Student: How does a nanobody grip a site where greasy leucines lie among glutamate, glutamine and lysines? The target is an NYN domain-containing protein from Bacteroidales, possibly just one domain of it.

Target sequence: MNTENKSIGLFIDGGYFAKINESLEEQLSLNIEISPFFKFIREEIAREHDIPLNACYITESHYFRGRYRVNDANNKHLLFSERKFEDSLIENDVIFHYKHLREIQKQGSLTVIEKGIDVWFALEAYELSLFRKFDYVVLITGDADHEMLIKKLKALKIHVILLTWDLSSESSTAKLLREEACTHLELGEYMKEDKELLKKICRSK

Starting nanobody: DVQLQASGGGSVQAGGSLRLSCVASQNVFINNPVGWYRQVPGSQRERVALIWNDIDLFAGSVEGRFTISRDNAKNSIYLQMNNLKPEDSAVYYCRAYAGRTYWGQGTQVTVSS

The predicted pose of the binder on its target:
Amino acid sequence: MNTENKSIGLFIDGGYFAKINESLEEQLSLNIEISPFFKFIREEIAREHDIPLNACYITESHYFRGRYRVNDANNKHLLFSERKFEDSLIENDVIFHYKHLREIQKQGSLTVIEKGIDVWFALEAYELSLFRKFDYVVLITGDADHEMLIKKLKALKIHVILLTWDLSSESSTAKLLREEACTHLELGEYMKEDKELLKKICRSK
Amino acid sequence: DVQLQASGGGSVQAGGSLRLSCVASQNVFINNPVGWYRQVPGSQRERVALIWNDIDLFAGSVEGRFTISRDNAKNSIYLQMNNLKPEDSAVYYCRAYAGRTYWGQGTQVTVSS
């Protein structure tokens, strides 16, 4: 039995995570509670890999999202709700990676651009994993563009866990992405086997 | 096009029981989040009970006192409310989520102390 500490790096695609939480709220009137959610992730990895729980830790958590500018009057409401969510993440030691959203005129209309977040996510996840030497990396994303990130992390001998949560009858996760991960932890399917999951990691809105 | 009809509300003394029923015009309760919400004037609707994938979810204030069930043959869901308290007084709405939210017309529950 290996008694060495095992480290987990958690990388959250903020756009994807926000859509999950919005869907939980819309469909079930629930929101994810971050601390129980992280505890669940840690416990599941420990259980699946036969690691004593006191030797298995999420050592770093990273969140990537665009953020609205304060000086945009239409965006003040959005900034307030994002800050309350951010406070929850900060209380759980999440490291934030934000880019300010840009509004530009294209063909006479105003367009909000959240460009480069996916590239930034992949570069930071890879670089941090290279230097931190995580034993496990959990990616919370459904974006097919991250298939190569998974391949690169596996080349570092990291066990890559793709965590997704499909709340509809149709999967939104790209097939190549989920097939490339070492483990695909799909919480929509997990719930069929563990009826207590929602009560464990969610709170009524 | 989906019609939800709620019934079974009324007045009851504290400690009493009521059973609410909701009948759908189409089969929208199978494989969809379905349940009961309530609203006190001046407040937003709050989830009371909900079924999804054989998982039952309850508001903390009603857990242990309320139960929810589904009868697919009758396109119906039910809310059994036991040990009612004055704070349970509200308009109760049945709800189904099937690509969008569908609401019933509501049924009043009044609990006297």

Tutor: It has to cover nonpolar surface without stranding polar groups away from water. At the start, binder P33, L50 and W52 surround target L28, while binder Y37, R47 and R95 supply hydrogen bonds. Numbering runs sequentially along each chain, with no antibody scheme. Every structure and binding effect here is computed rather than measured. Each mutant is compared with the parent, the best design so far.

Student: What does W52Y in CDR2 do?

Tutor: It is predicted to strengthen binding. The tryptophan lies against target L28, L167 and M191. Tyrosine keeps L28 and L167, trades M191 for L198, and hydrogen bonds to target W165. A ring with a polar tip seems to suit this spot, and the mutant becomes the parent.

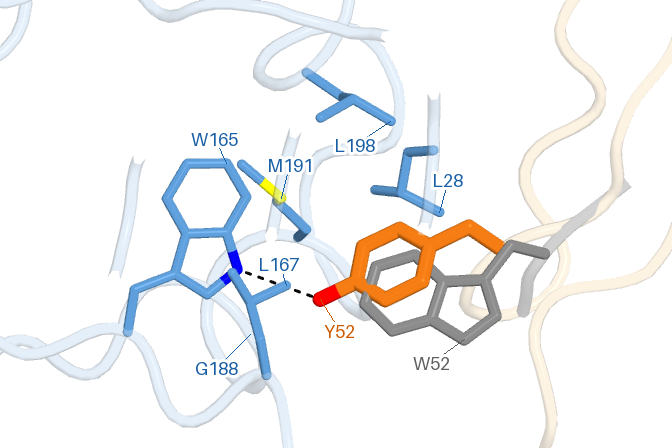
W52Y near target L28, W165 and L167, with the old side chain gray, the new one orange and target residues blue. These views use one predicted model apiece and draw its polar contacts as dashes; the discussion ignores those that don't recur across predictions.

Student: And D56G in CDR2 with R95G in CDR3?

Tutor: Predicted binding is sharply reduced, and no reliable complex emerges. Binder D56 only grazes target K199, whereas R95 hydrogen bonds to the backbone of target E26 and Q27. Losing the arginine is the likelier cause, though either glycine could also loosen its loop.

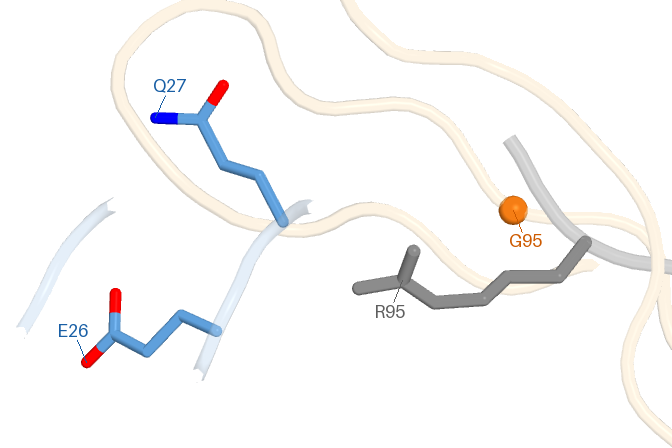
R95G beside target E26 and Q27.

Student: What about Y97H, also in CDR3?

Tutor: That is predicted to weaken binding. Tyrosine rests against target E26 and Q27; histidine hydrogen bonds to Q27 but leaves E26. The broader ring may be worth more than the new bond, although contacts shift elsewhere too. Y97 stays.

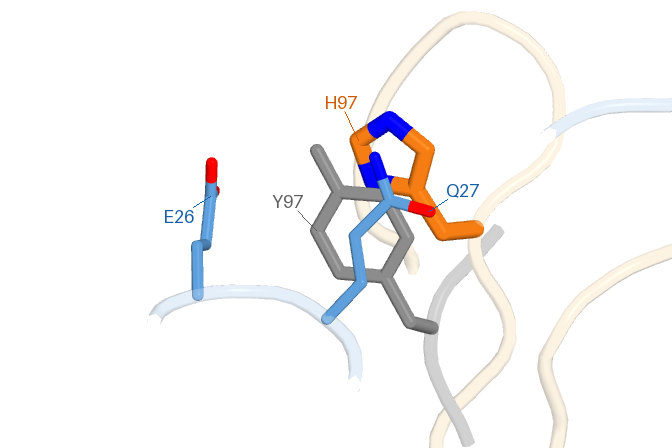
Y97H with target E26 and Q27.

Student: Suppose CDR2 takes L50D and D54N.

Tutor: The pair is predicted to be harmful. Binder L50 sits against target L28, which aspartate scarcely reaches, and binder R47 loses its hydrogen bond to target S204. Position 54 just brushes target K199 or its neighbourhood at K195 either way, with K195 the only contact actually modelled. A charge beside the target's leucine is the more plausible cost, but the edits are not separated.

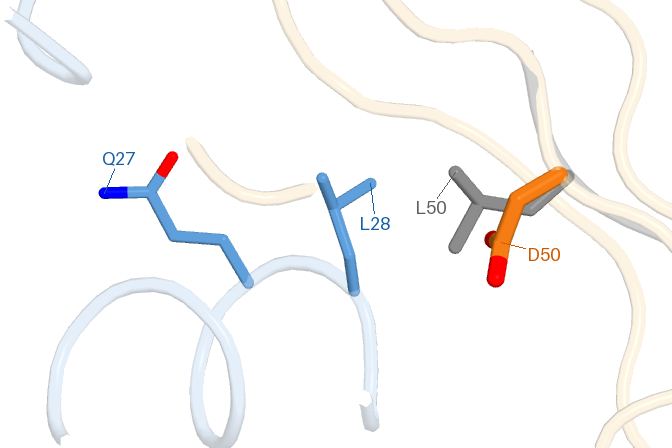
L50D next to target Q27 and L28.

Student: How do L50F and Y52A fare together?

Tutor: They are predicted to weaken binding greatly, leaving no trustworthy placement. Both original residues touch target L28. Alanine cannot replace the tyrosine's ring or its bond to target W165, and phenylalanine may crowd the leucine's space. Either could be responsible.

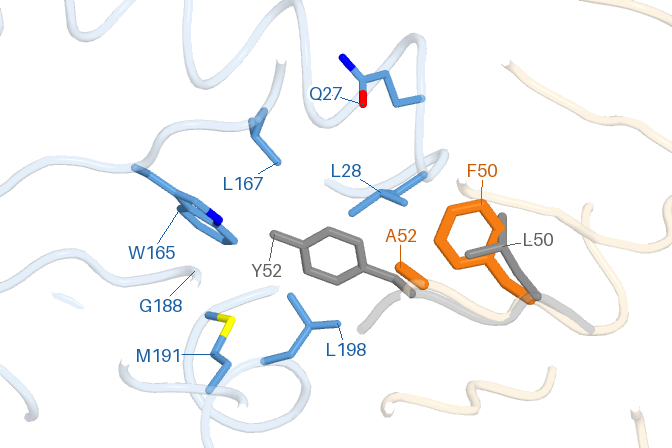
L50F and Y52A laid onto the parent's pose, near target L28, W165 and L167.

Student: What happens with D56L and L57F in CDR2?

Tutor: Predicted binding is much reduced. Position 56 still only skims target K199. At 57, phenylalanine keeps K199 but exchanges target L198 for L30, and binder Y52 also leaves L198. The ring may fit poorly, though these modest shifts do not fully explain so large a drop.

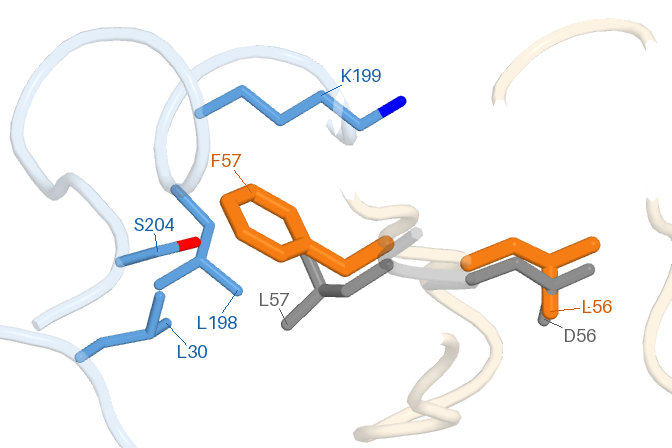
D56L and L57F among target L30, L198 and K199.

Student: And P33V in CDR1 with L57I?

Tutor: Predicted binding is improved, and both edits enter the parent. Valine touches target L28 as proline does. Isoleucine keeps target L198 and swaps K199 for L28. Elsewhere, binder E63 forms a salt bridge with target K199, and binder N53 meets target K192. Branched side chains may enclose L28 more snugly, but neither edit can claim the gain alone. Binder Y52 leaves target L198 here too, so that contact looks dispensable.

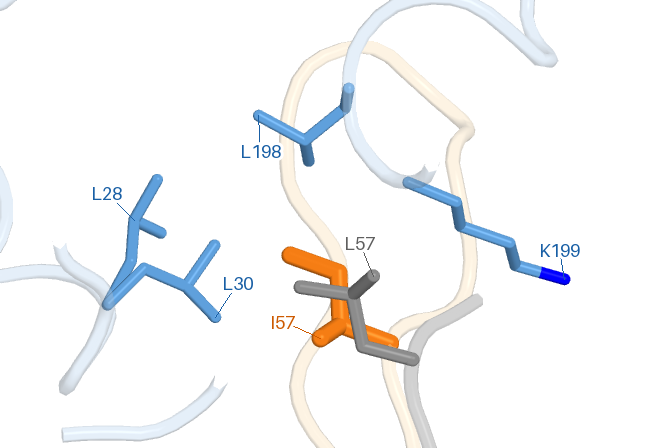
L57I with target L28, L198 and K199.

Student: What comes of Y52I plus Y97K?

Tutor: The combination is predicted to be very harmful, and the binding arrangement becomes uncertain. Isoleucine has no hydroxyl to offer target W165, and flexible lysine lacks the flat face that covers target E26 and Q27. Both losses may contribute.

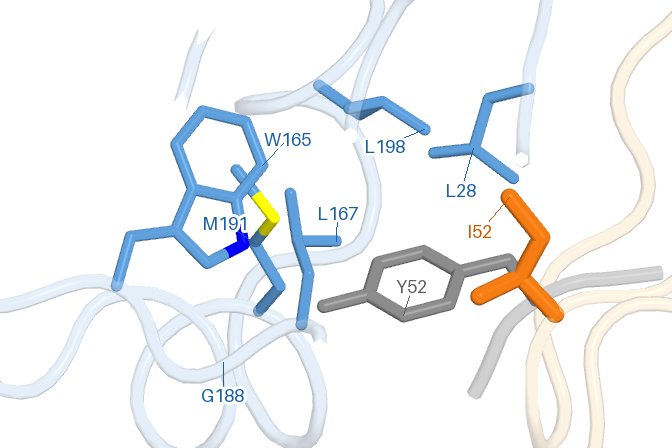
Y52I superimposed on the parent's pose, beside target L28, W165 and L167.

Student: How about Y52F with Y97L?

Tutor: Predicted binding is again heavily reduced, with no dependable pose. Phenylalanine keeps the ring but lacks the hydroxyl for target W165. It is tempting to blame that alone, yet leucine simultaneously replaces the ring lying on target E26 and Q27.

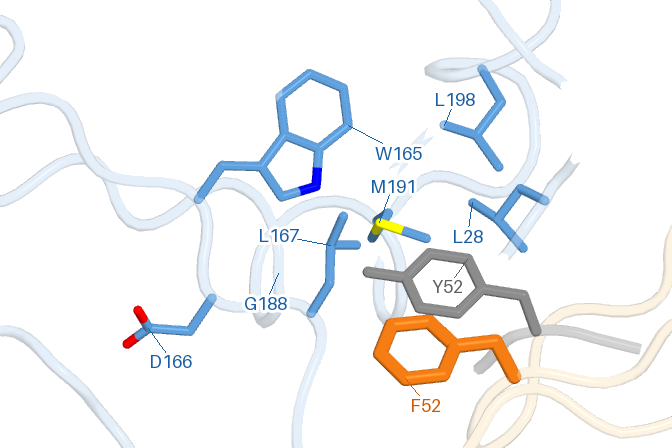
Y52F near target L28, W165 and L167.

Student: What if V33P and Y52W restore those starting residues?

Tutor: That is predicted to weaken binding substantially. Proline touches target Q27 as well as L28. Tryptophan still meets target L28 and L167 but makes no bond to W165. Binder N53 also loses a hydrogen bond to the backbone of target G188, and binder R95 its packing against Q27. This agrees with the earlier preference for tyrosine, though proline's share is unknown.

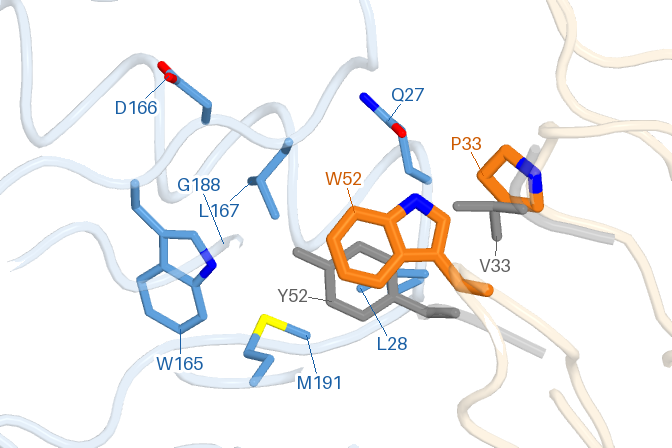
V33P and Y52W with target Q27, L28, W165 and L167.

Student: What do L50V and R95H do?

Tutor: They are predicted to be severely harmful, and the nanobody finds no convincing position. Both shorten a side chain: valine may fall short of target L28, and histidine probably cannot reach the backbone of target E26 and Q27 as arginine does.

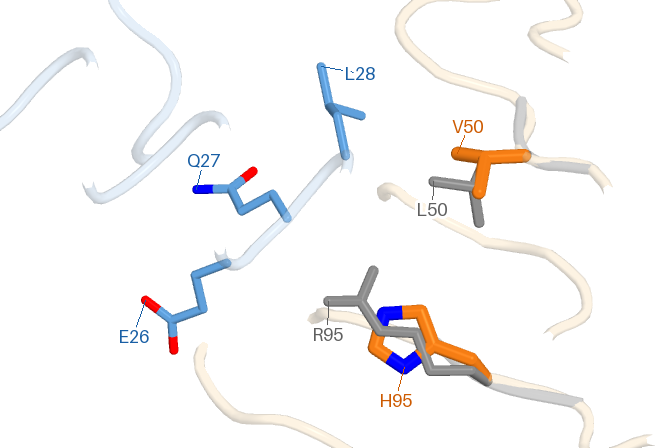
L50V and R95H placed on the parent's pose, by target E26, Q27 and L28.

Student: And Y52P together with I57V?

Tutor: Predicted binding is greatly reduced, without a credible complex to inspect. Proline removes the ring and its bond to target W165, and may distort CDR2. Valine offers less surface to target L28 and L198. The parent stands.

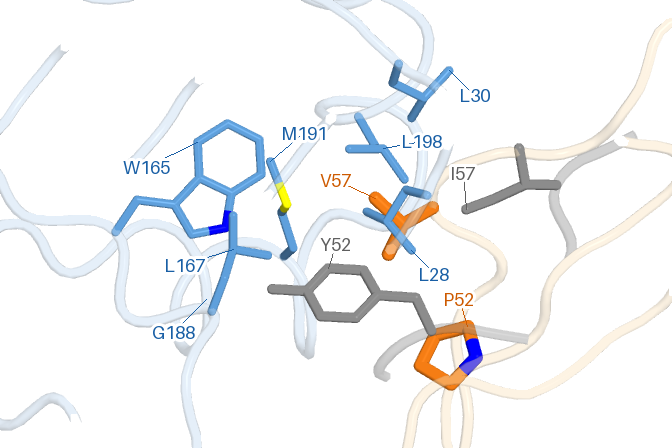
Y52P and I57V overlaid on the parent's pose, near target L28, W165 and L198.

Student: What does Y52M do by itself?

Tutor: It is predicted to weaken binding markedly. Methionine retains target L28 but loses L167 and the bond to W165, while binder N53 lets go of target G188. With only one edit, the cost traces to position 52, where a flexible nonpolar chain appears insufficient.

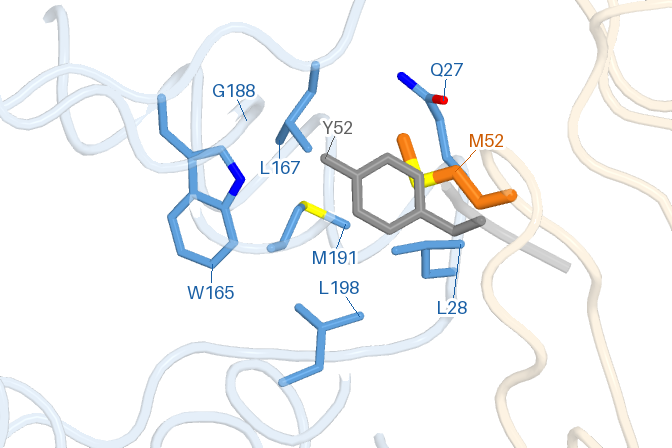
Y52M beside target L28, W165 and L167.

Student: What about N53L in CDR2 and T101P in CDR3?

Tutor: These are predicted to be helpful, and both are carried forward. Asparagine hydrogen bonds to the backbone of target G188 and touches K192. Leucine gives up the bond and nestles against both, perhaps using the lysine's hydrocarbon stem. Binder V33 also gains target Q27. Position 101 has no lasting target contact before or after, but proline could stiffen CDR3, so the credit cannot be assigned.

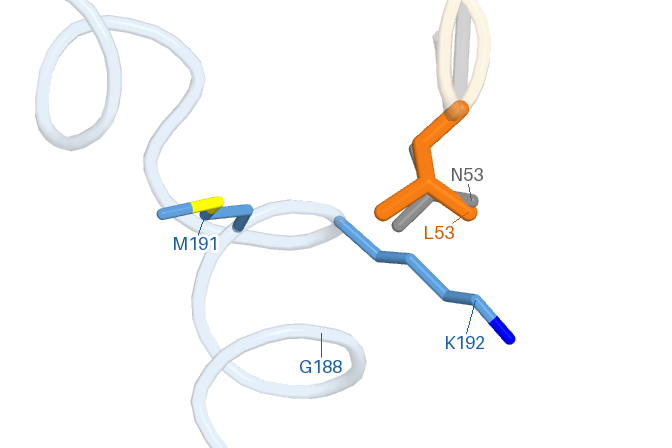
N53L with target G188, M191 and K192.

Student: And Y52L?

Tutor: Predicted binding is strongly reduced. Leucine keeps target L28 and L167 and adds M191, but the bond to W165 disappears, and binder I55 loses target L198. Nonpolar contact alone apparently cannot stand in for tyrosine's shape and hydroxyl.

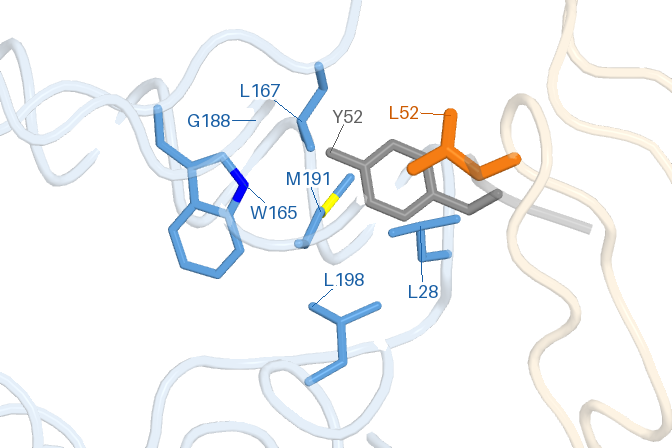
Y52L among target L28, W165, L167 and M191.

Student: Which design comes out best overall?

Tutor: The one carrying P33V, W52Y, N53L, L57I and T101P. Its predicted binding is much improved over the start, and its interface is modelled with confidence.

Final sequence: DVQLQASGGGSVQAGGSLRLSCVASQNVFINNVVGWYRQVPGSQRERVALIYLDIDIFAGSVEGRFTISRDNAKNSIYLQMNNLKPEDSAVYYCRAYAGRPYWGQGTQVTVSS

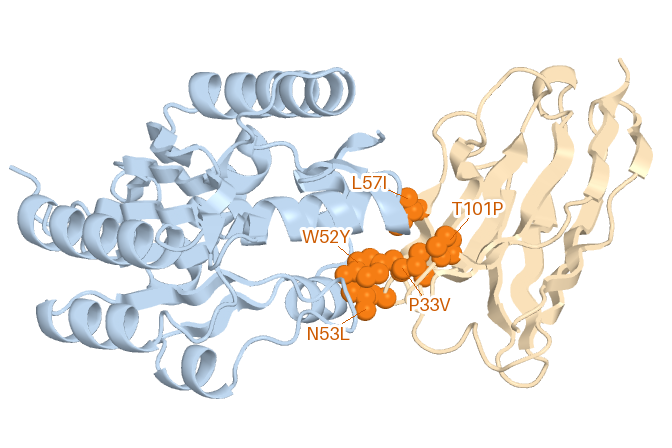
The whole final complex, with the target pale blue, the binder pale orange and side chains that differ from the start as orange spheres.

Student: So what does this target want from a binder?

Tutor: The predictions favor aliphatic side chains around target L28, supplied by binder V33, L50 and I57, with I55 and I57 covering target L198 and L53 against target G188 and K192. The clearest preference is tyrosine at binder 52, which combines packing with a hydrogen bond to target W165.

On the polar side, they favor binder R95 bonding to the backbone of target E26 and Q27, with Y97 lying over those residues. Framework Y37 bonds to target S29, and R47 to target S204 and the L28 backbone, though neither binder position is varied.

They argue against replacing binder Y52 or Y97. On the less certain evidence of paired edits, they also disfavor shortening R95, putting charge or a different size at 50, and placing a bulky ring at 57.